Designing a minibinder for cellular retinoic acid-binding protein 1

This site on cellular retinoic acid-binding protein 1 sets a helix with exposed nonpolar side chains beside loops and strands rich in polar groups. A binder must cover the greasy surface while compensating any polar group it takes away from water. The structures and binding effects described here are predicted, not measured.

Target sequence: MICKMEKKCADFSGKWKMKSSENFEELLKALGVNVFLRKIAVTAASSPAVEISQQDETLSIKTSTSVRTTNVSFTVGQSFNEATVDGRPCTSFPKWETDQKISCEQTLQKGDGPKTSWTRELTNDGELILTMTAGDVVCTRVYERE

Starting binder, 84 residues long: GKIDYERIKEAFREEAEEIVEEELPEEYFEEIMEEAREILEAMRKGEALSYQQRYIVGELTAEELETLIENFHEIFEEVYRRRQ

Predicted starting complex, target first:
């Protein structure tokens, strides 16, 4: 109880602006997205806005692009439903990998596809690092607080 | 949100130039566009899209998607003709 109340887990709260993105189109290609749709998605996701509200180990994450807004809420350590980066319904299993990093494995609710996962990490410099994995491909996005 | 057509058209041009530079057949471009046209028809008929299709298309209207399809086609034709 005392350690949990005083746990030094990261506080991801804030408004975040994407600073860099690596391999997002490759990630979509690995998931079978055709090139026409990939060009639209990559361009639309070039300036995503992310707002995170966190209380204790419960996070609410709102991601907005020119074509879509998503909202997810979860408590670390408890499974929840969301969609993979390419929109397929999945069950997500978030856990603390370190006191600064949440890792999340995903299981598709229906059908087959490459294994997906994500991580969110708060660096000592105050940046948010999102990784998204599909099979062997890892997309890395870095955000800074607004 | 607002669609940034100019930035998407820049991405379309880069792809069109890559297709032509690699000497891919014109049928390759038509295969890319076949899925896009199927999505447009499904949206207009009110038919279900796959989870991936719905998610990627997002809040695009059928009119916006049609415009993007036309833009890519026009850009490809322009790039293809110039290379000939």
């Amino acid at each position: 109880m005392i350690c949990k109340m005083e746990k030094k887990c990261a506080d991801f709260s804030g408004k975040w602006k994407m600073k860099s993105s690596e391999n997002f189109e490759e990630l979509l290609k690995a998931l079978g997205v055709n090139v026409f749709l990939r060009k639209i998605a990559v361009t639309a996701a070039s300036s995503p806005a992310v707002e995170i509200s966190q209380q204790d180990e419960t996070l609410s994450i709102k991601t907005s692009t020119s074509v879509r807004t998503t909202n997810v809420s979860f408590t670390v350590g408890q499974s929840f439903n969301e969609a993979t980066v390419d929109g397929r319904p999945c069950t997500s299993f978030p856990k603390w990998e370190t006191d600064q990093k949440i890792s999340c494995e995903q299981t598709l609710q229906k059908g087959d596809g490459p294994k997906t996962s994500w991580t969110r990490e708060l660096t000592n410099d105050g940046e948010l690092i999102l990784t998204m994995t599909a099979g062997d491909v890892v997309c890395t996005r870095v955000y800074e607080r607004e | 949100g607002k669609i940034d057509y100019e930035r998407i058209k820049e991405a379309f041009r880069e792809e069109a130039e890559e297709i032509v530079e690699e000497e891919l057949p014109e049928e390759y471009f038509e295969e890319i566009m076949e899925e896009a046209r199927e999505i447009l028809e499904a949206m207009r008929k009110g038919e279900a899209l796959s989870y991936q299709q719905r998610y990627i298309v997002g809040e695009l209207t059928a009119e916006e998607l049609e415009t993007l399809i036309e833009n890519f086609h026009e850009i490809f034709e322009e790039v293809y003709r110039r290379r000939q």

All replacements are in the binder, and each variant is built on and compared with the best design so far.

The first variant has F to Y at position 12, I to A at 32 and I to F at 56. Predicted binding is essentially unchanged, so the starting design stays. Y12 adds a hydrogen bond to the backbone of target F36, and F56 reaches target L28 and D86, but A32 gives up target V35 and F36. Gains and losses may cancel.

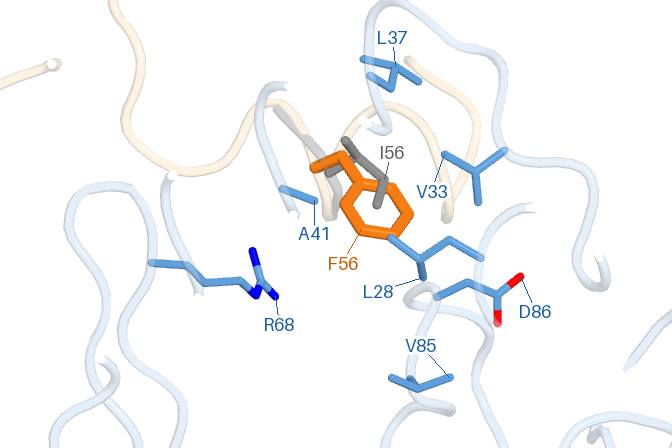
I to F at position 56, with the old side chain gray, the new one orange and target residues, including L28, V33 and L37, blue. Dashes in these pictures mark polar contacts in a single prediction; the description keeps to bonds found in a majority of the models.

Next come I to L at position 3, I to V at 8 and E to N at 59. Predicted binding is improved, and all three are carried forward. In the opening loop, I3 only grazed the target, whereas L3 rests against target T43 and A44. Positions 8 and 59 keep their contacts with target T43 and V67 respectively, so the new packing is a plausible but unisolated cause.

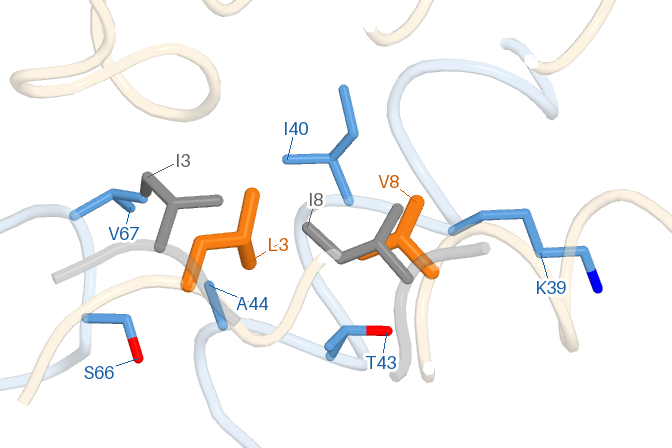
I to L at position 3 and I to V at 8, near target T43, A44 and V67.

With L to H at position 3, I to S at 32 and V to Y at 57, predicted binding is greatly reduced. H3 leaves target T43 and A44, and S32 only skims target V35 and F36. Y57 gains target L37, apparently too little to offset the lost nonpolar packing.

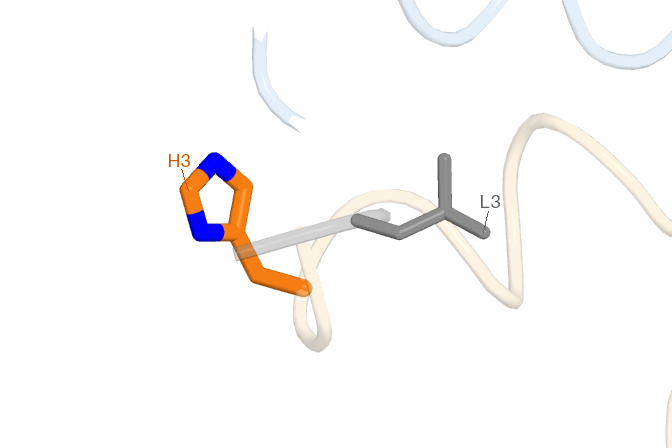
L to H at position 3, with the old binder overlaid on the new pose and no target residue near enough to draw.

A variant with E to A at position 10, Y to D at 51 and L to V at 65 scores above the best design so far and takes its place. On helix 3, D51 keeps the contacts with target R88 and P89 and adds a salt bridge to target K110. An acid plausibly suits this basic patch, though the three replacements share the credit. Position 10 still has no lasting contact, and 65 still meets target F36.

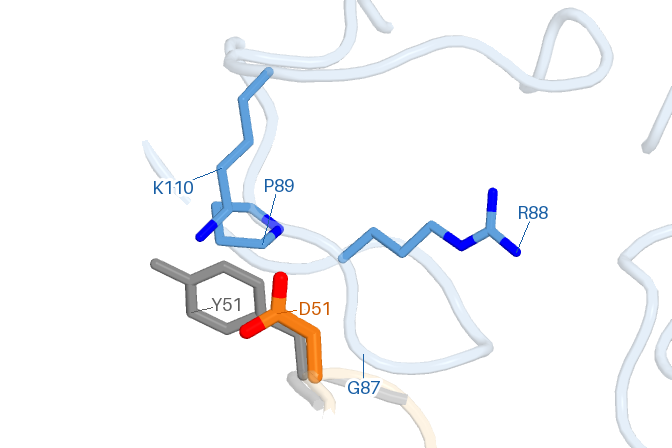
Y to D at position 51, beside target R88, P89 and K110.

Combining D to L at position 4, E to Y at 35 and A to E at 36 sharply reduces predicted binding. L4 and Y35 gain packing, but L3 loses its own. Binder E36 also puts a carboxylate where alanine met the ring of target F36, probably at a cost in desolvation.

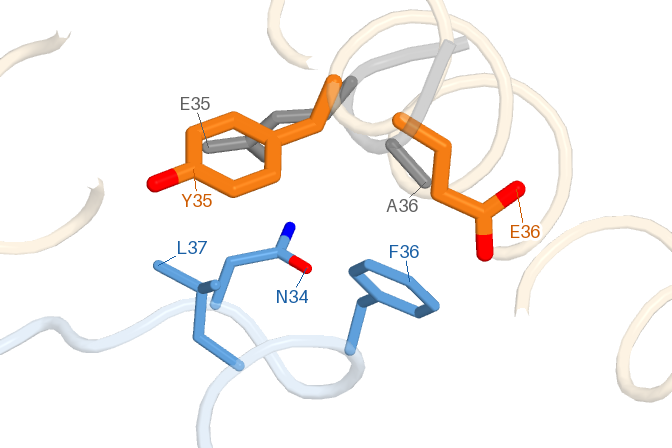
E to Y at position 35 and A to E at 36, with target N34, F36 and L37.

Another variant carries D to H at position 4, Q to L at 53 and V to Y at 65. It scores far below the best design so far. H4 makes no stable contact, L53 loosens from target L37, and Q52 loses target L31 and V33. Y65 still meets target F36, where its bulk may disturb neighboring contacts.

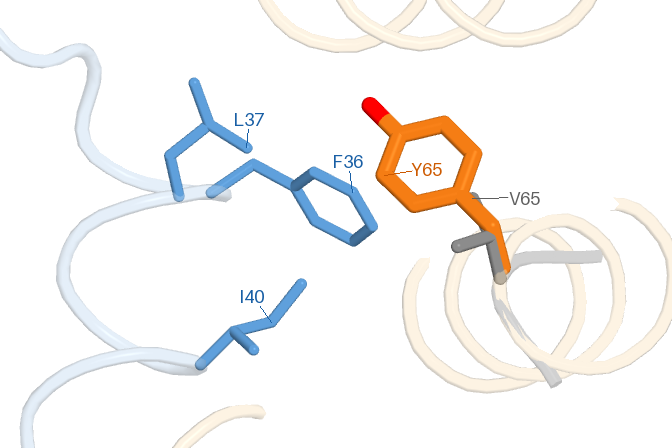
V to Y at position 65, near target F36, L37 and I40.

After R to Q at position 7, F to Y at 12 and E to Q at 35, predicted binding is reduced. Position 7 trades its hydrogen bond to target S46 for packing against target T43. Y12 and Q35 add hydrogen bonds to the target's F36 backbone and N34, but these may merely replace bonds to water.

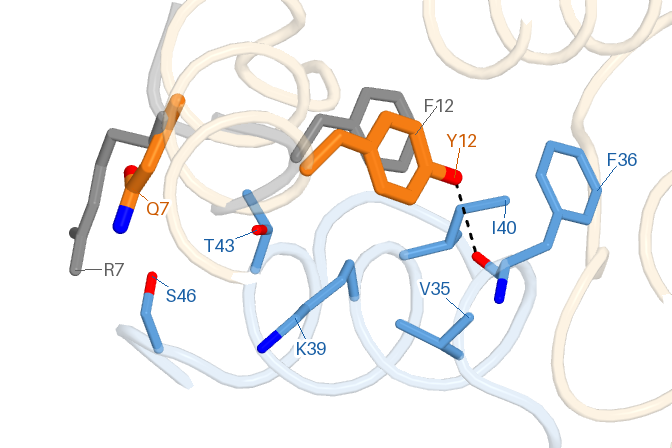
F to Y at position 12 and R to Q at 7, with target F36, T43 and S46.

The replacements E to P at position 15, Q to H at 53 and I to G at 56 greatly reduce predicted binding. P15 loses the salt bridge to target K39, H53 leaves target L37, and G56 vacates the patch of target V33, L37, I40 and A41. The binder shifts, perhaps also because proline and glycine destabilize helices.

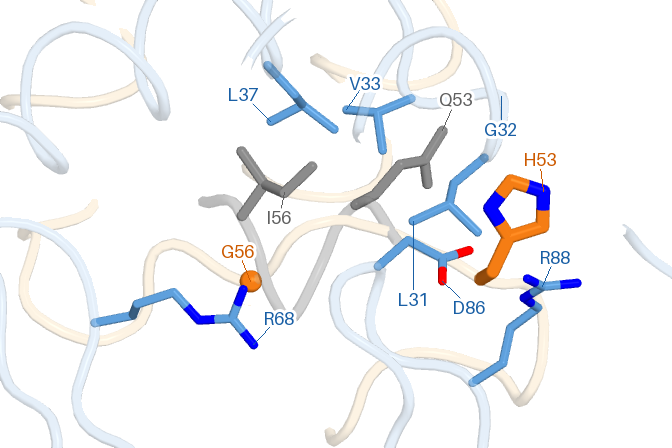
I to G at position 56 and Q to H at 53, near target V33, L37 and D86.

With K to N at position 2, I to W at 32 and Y to L at 55, the variant scores far below the best design so far. Y55 lay across target R68, T70, A83, D86 and G87. In a shifted pose, L55 meets target F24 and D86 instead. Losing the flat ring or fitting bulky W32 against target V35 and F36 could be responsible.

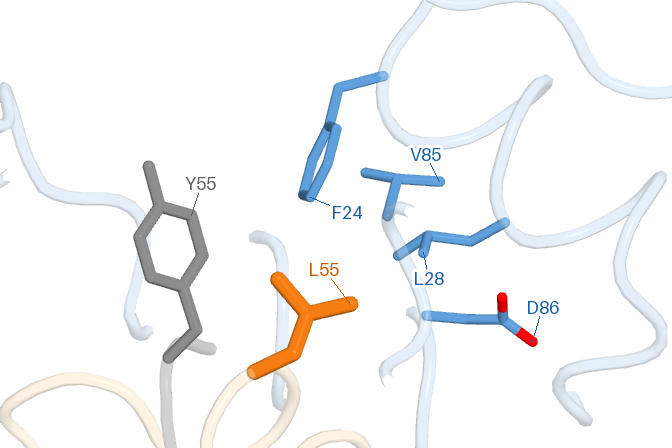
Y to L at position 55, near target F24 and D86, with the old binder overlaid on the new pose.

Now take I to Q at position 39, Q to S at 52 and Y to Q at 55. Predicted binding is strongly reduced. Q39 scarcely reaches target L37, S52 loses target L31 and V33, and Q55 covers less than the ring did. New hydrogen bonds to the target backbone seem a poor substitute for that fit.

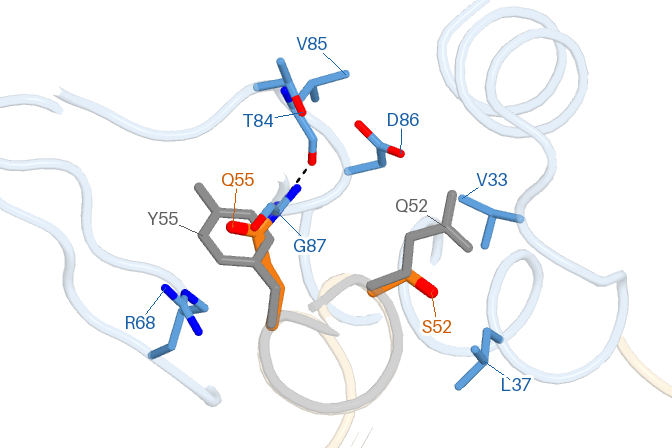
Y to Q at position 55 and Q to S at 52, with target R68, V85 and D86.

Making D to E at position 51, Q to A at 52 and I to F at 56 greatly reduces predicted binding. E51 loses the salt bridge, and A52 cannot make glutamine's hydrogen bonds to target D86 and the target L31 backbone. Since F56 makes the same contacts as when it was tolerated earlier, these polar losses are the likelier cause.

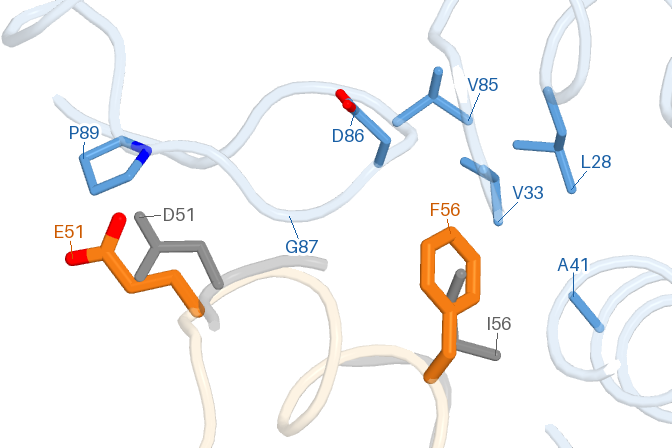
I to F at position 56 and D to E at 51, with target V33, D86 and P89.

For I to L at position 39, D to E at 51 and Y to F at 55, predicted binding is about unchanged, and the variant is not kept. Position 39 moves from target L37 to target F36. F55 preserves most of tyrosine's contacts, suggesting that the ring matters more than the hydroxyl. E51 again lacks the salt bridge, which therefore appears dispensable.

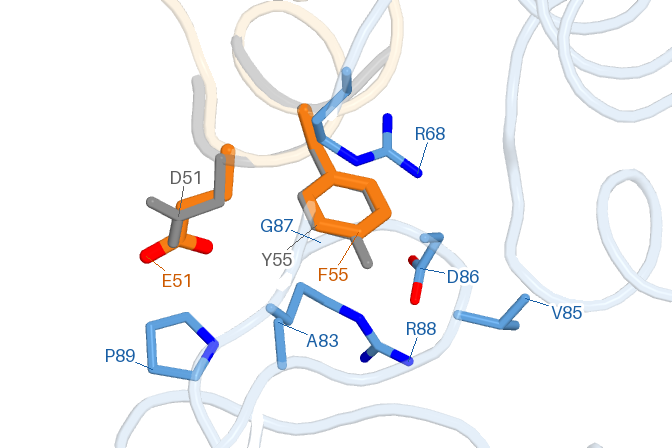
Y to F at position 55 and D to E at 51, near target R68, D86 and R88.

A variant with V to L at position 8, D to E at 51 and N to E at 59 scores below the best design so far. L8 adds target K39 and I40, while A11 loses target K39, possibly through crowding. E51 holds only target P89, and E59 keeps the backbone hydrogen bond to target V67. The contacts single out no cause.

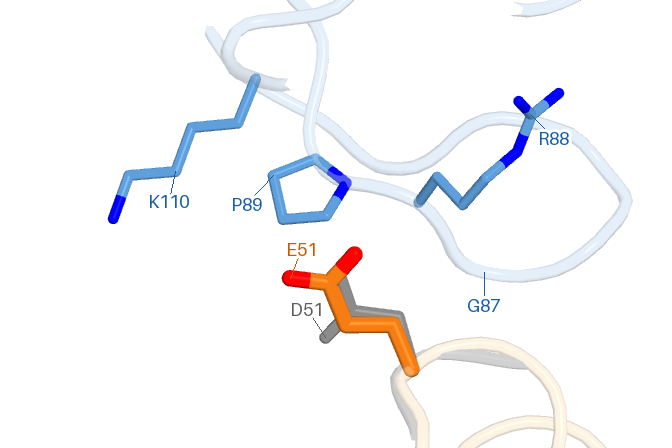
D to E at position 51, with target R88, P89 and K110.

Together, L to Y at position 3, R to S at 7 and I to D at 56 reduce predicted binding by a wide margin. Y3 retains only target V67, and S7 loses the bond to target S46. D56 abandons isoleucine's nonpolar patch, probably because burying a charge there is costly.

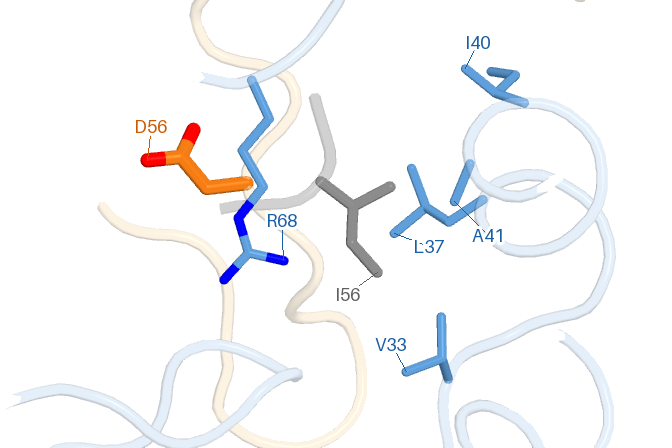
I to D at position 56, with target V33, L37, I40 and A41.

With I to Y at position 56, L to A at 68 and F to Q at 72, predicted binding is reduced. Y56 bonds to the backbone of target V85 but leaves target V33, L37 and I40. On helix 4, A68 loses target I40 and Q72 only brushes target V35. Thinner coverage of the target helix may explain the drop.

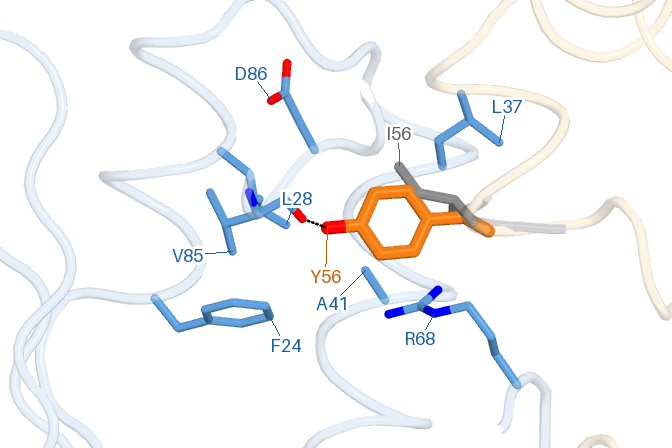
I to Y at position 56, near target L28, A41 and V85.

The variant with K to A at position 2, D to E at 4 and L to F at 68 scores below the best design so far. F68 meets target F36 and I40 as leucine did, and E4 gains a hydrogen bond to target S66. Between A2 and E4, however, L3 loses its packing, suggesting an unfavorable loop rearrangement.

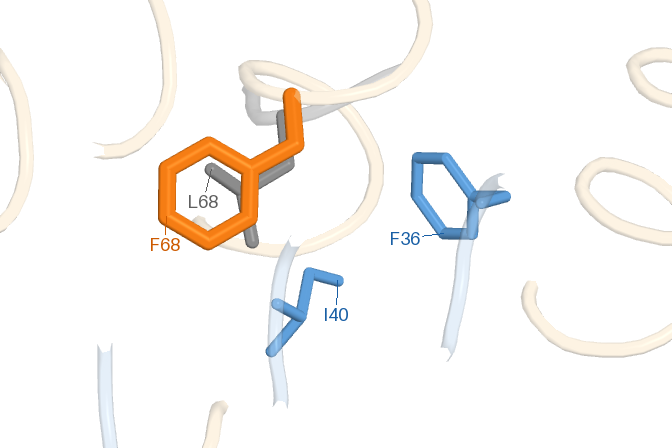
L to F at position 68, beside target F36 and I40.

The best design overall is the fourth variant, with predicted binding far above the start and a confidently modelled interface. It carries L3, V8, A10, D51, N59 and V65.

Final sequence: GKLDYERVKAAFREEAEEIVEEELPEEYFEEIMEEAREILEAMRKGEALSDQQRYIVGNLTAEEVETLIENFHEIFEEVYRRRQ

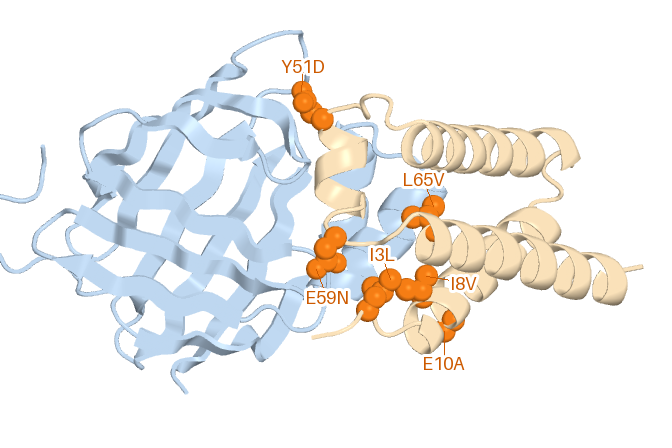
The final complex, with the target pale blue, the binder pale orange and side chains that differ from the start as orange spheres.

Because replacements came in groups, preferences at single positions are inferences. The predictions favor an interface centered on binder helix 3: a hydrogen-bonding glutamine at 52, an aromatic ring at 55 against target R68 and D86, and a nonpolar side chain such as isoleucine at 56. Aspartate suits position 51, though its salt bridge seems optional.

Around this center, they favor nonpolar coverage of the target helix from binder positions 3, 8, 12, 32, 39, 65, 68 and 72, with modest size at 8 and 65 and alanine at 36. Binder R7, E15 and the N59 backbone supply polar links to target S46, K39 and V67. They disfavor charge at binder positions 36 and 56, helix breakers at 15 and 56, shortening Q52, removing the ring at 55, and changes that pull L3 off the target.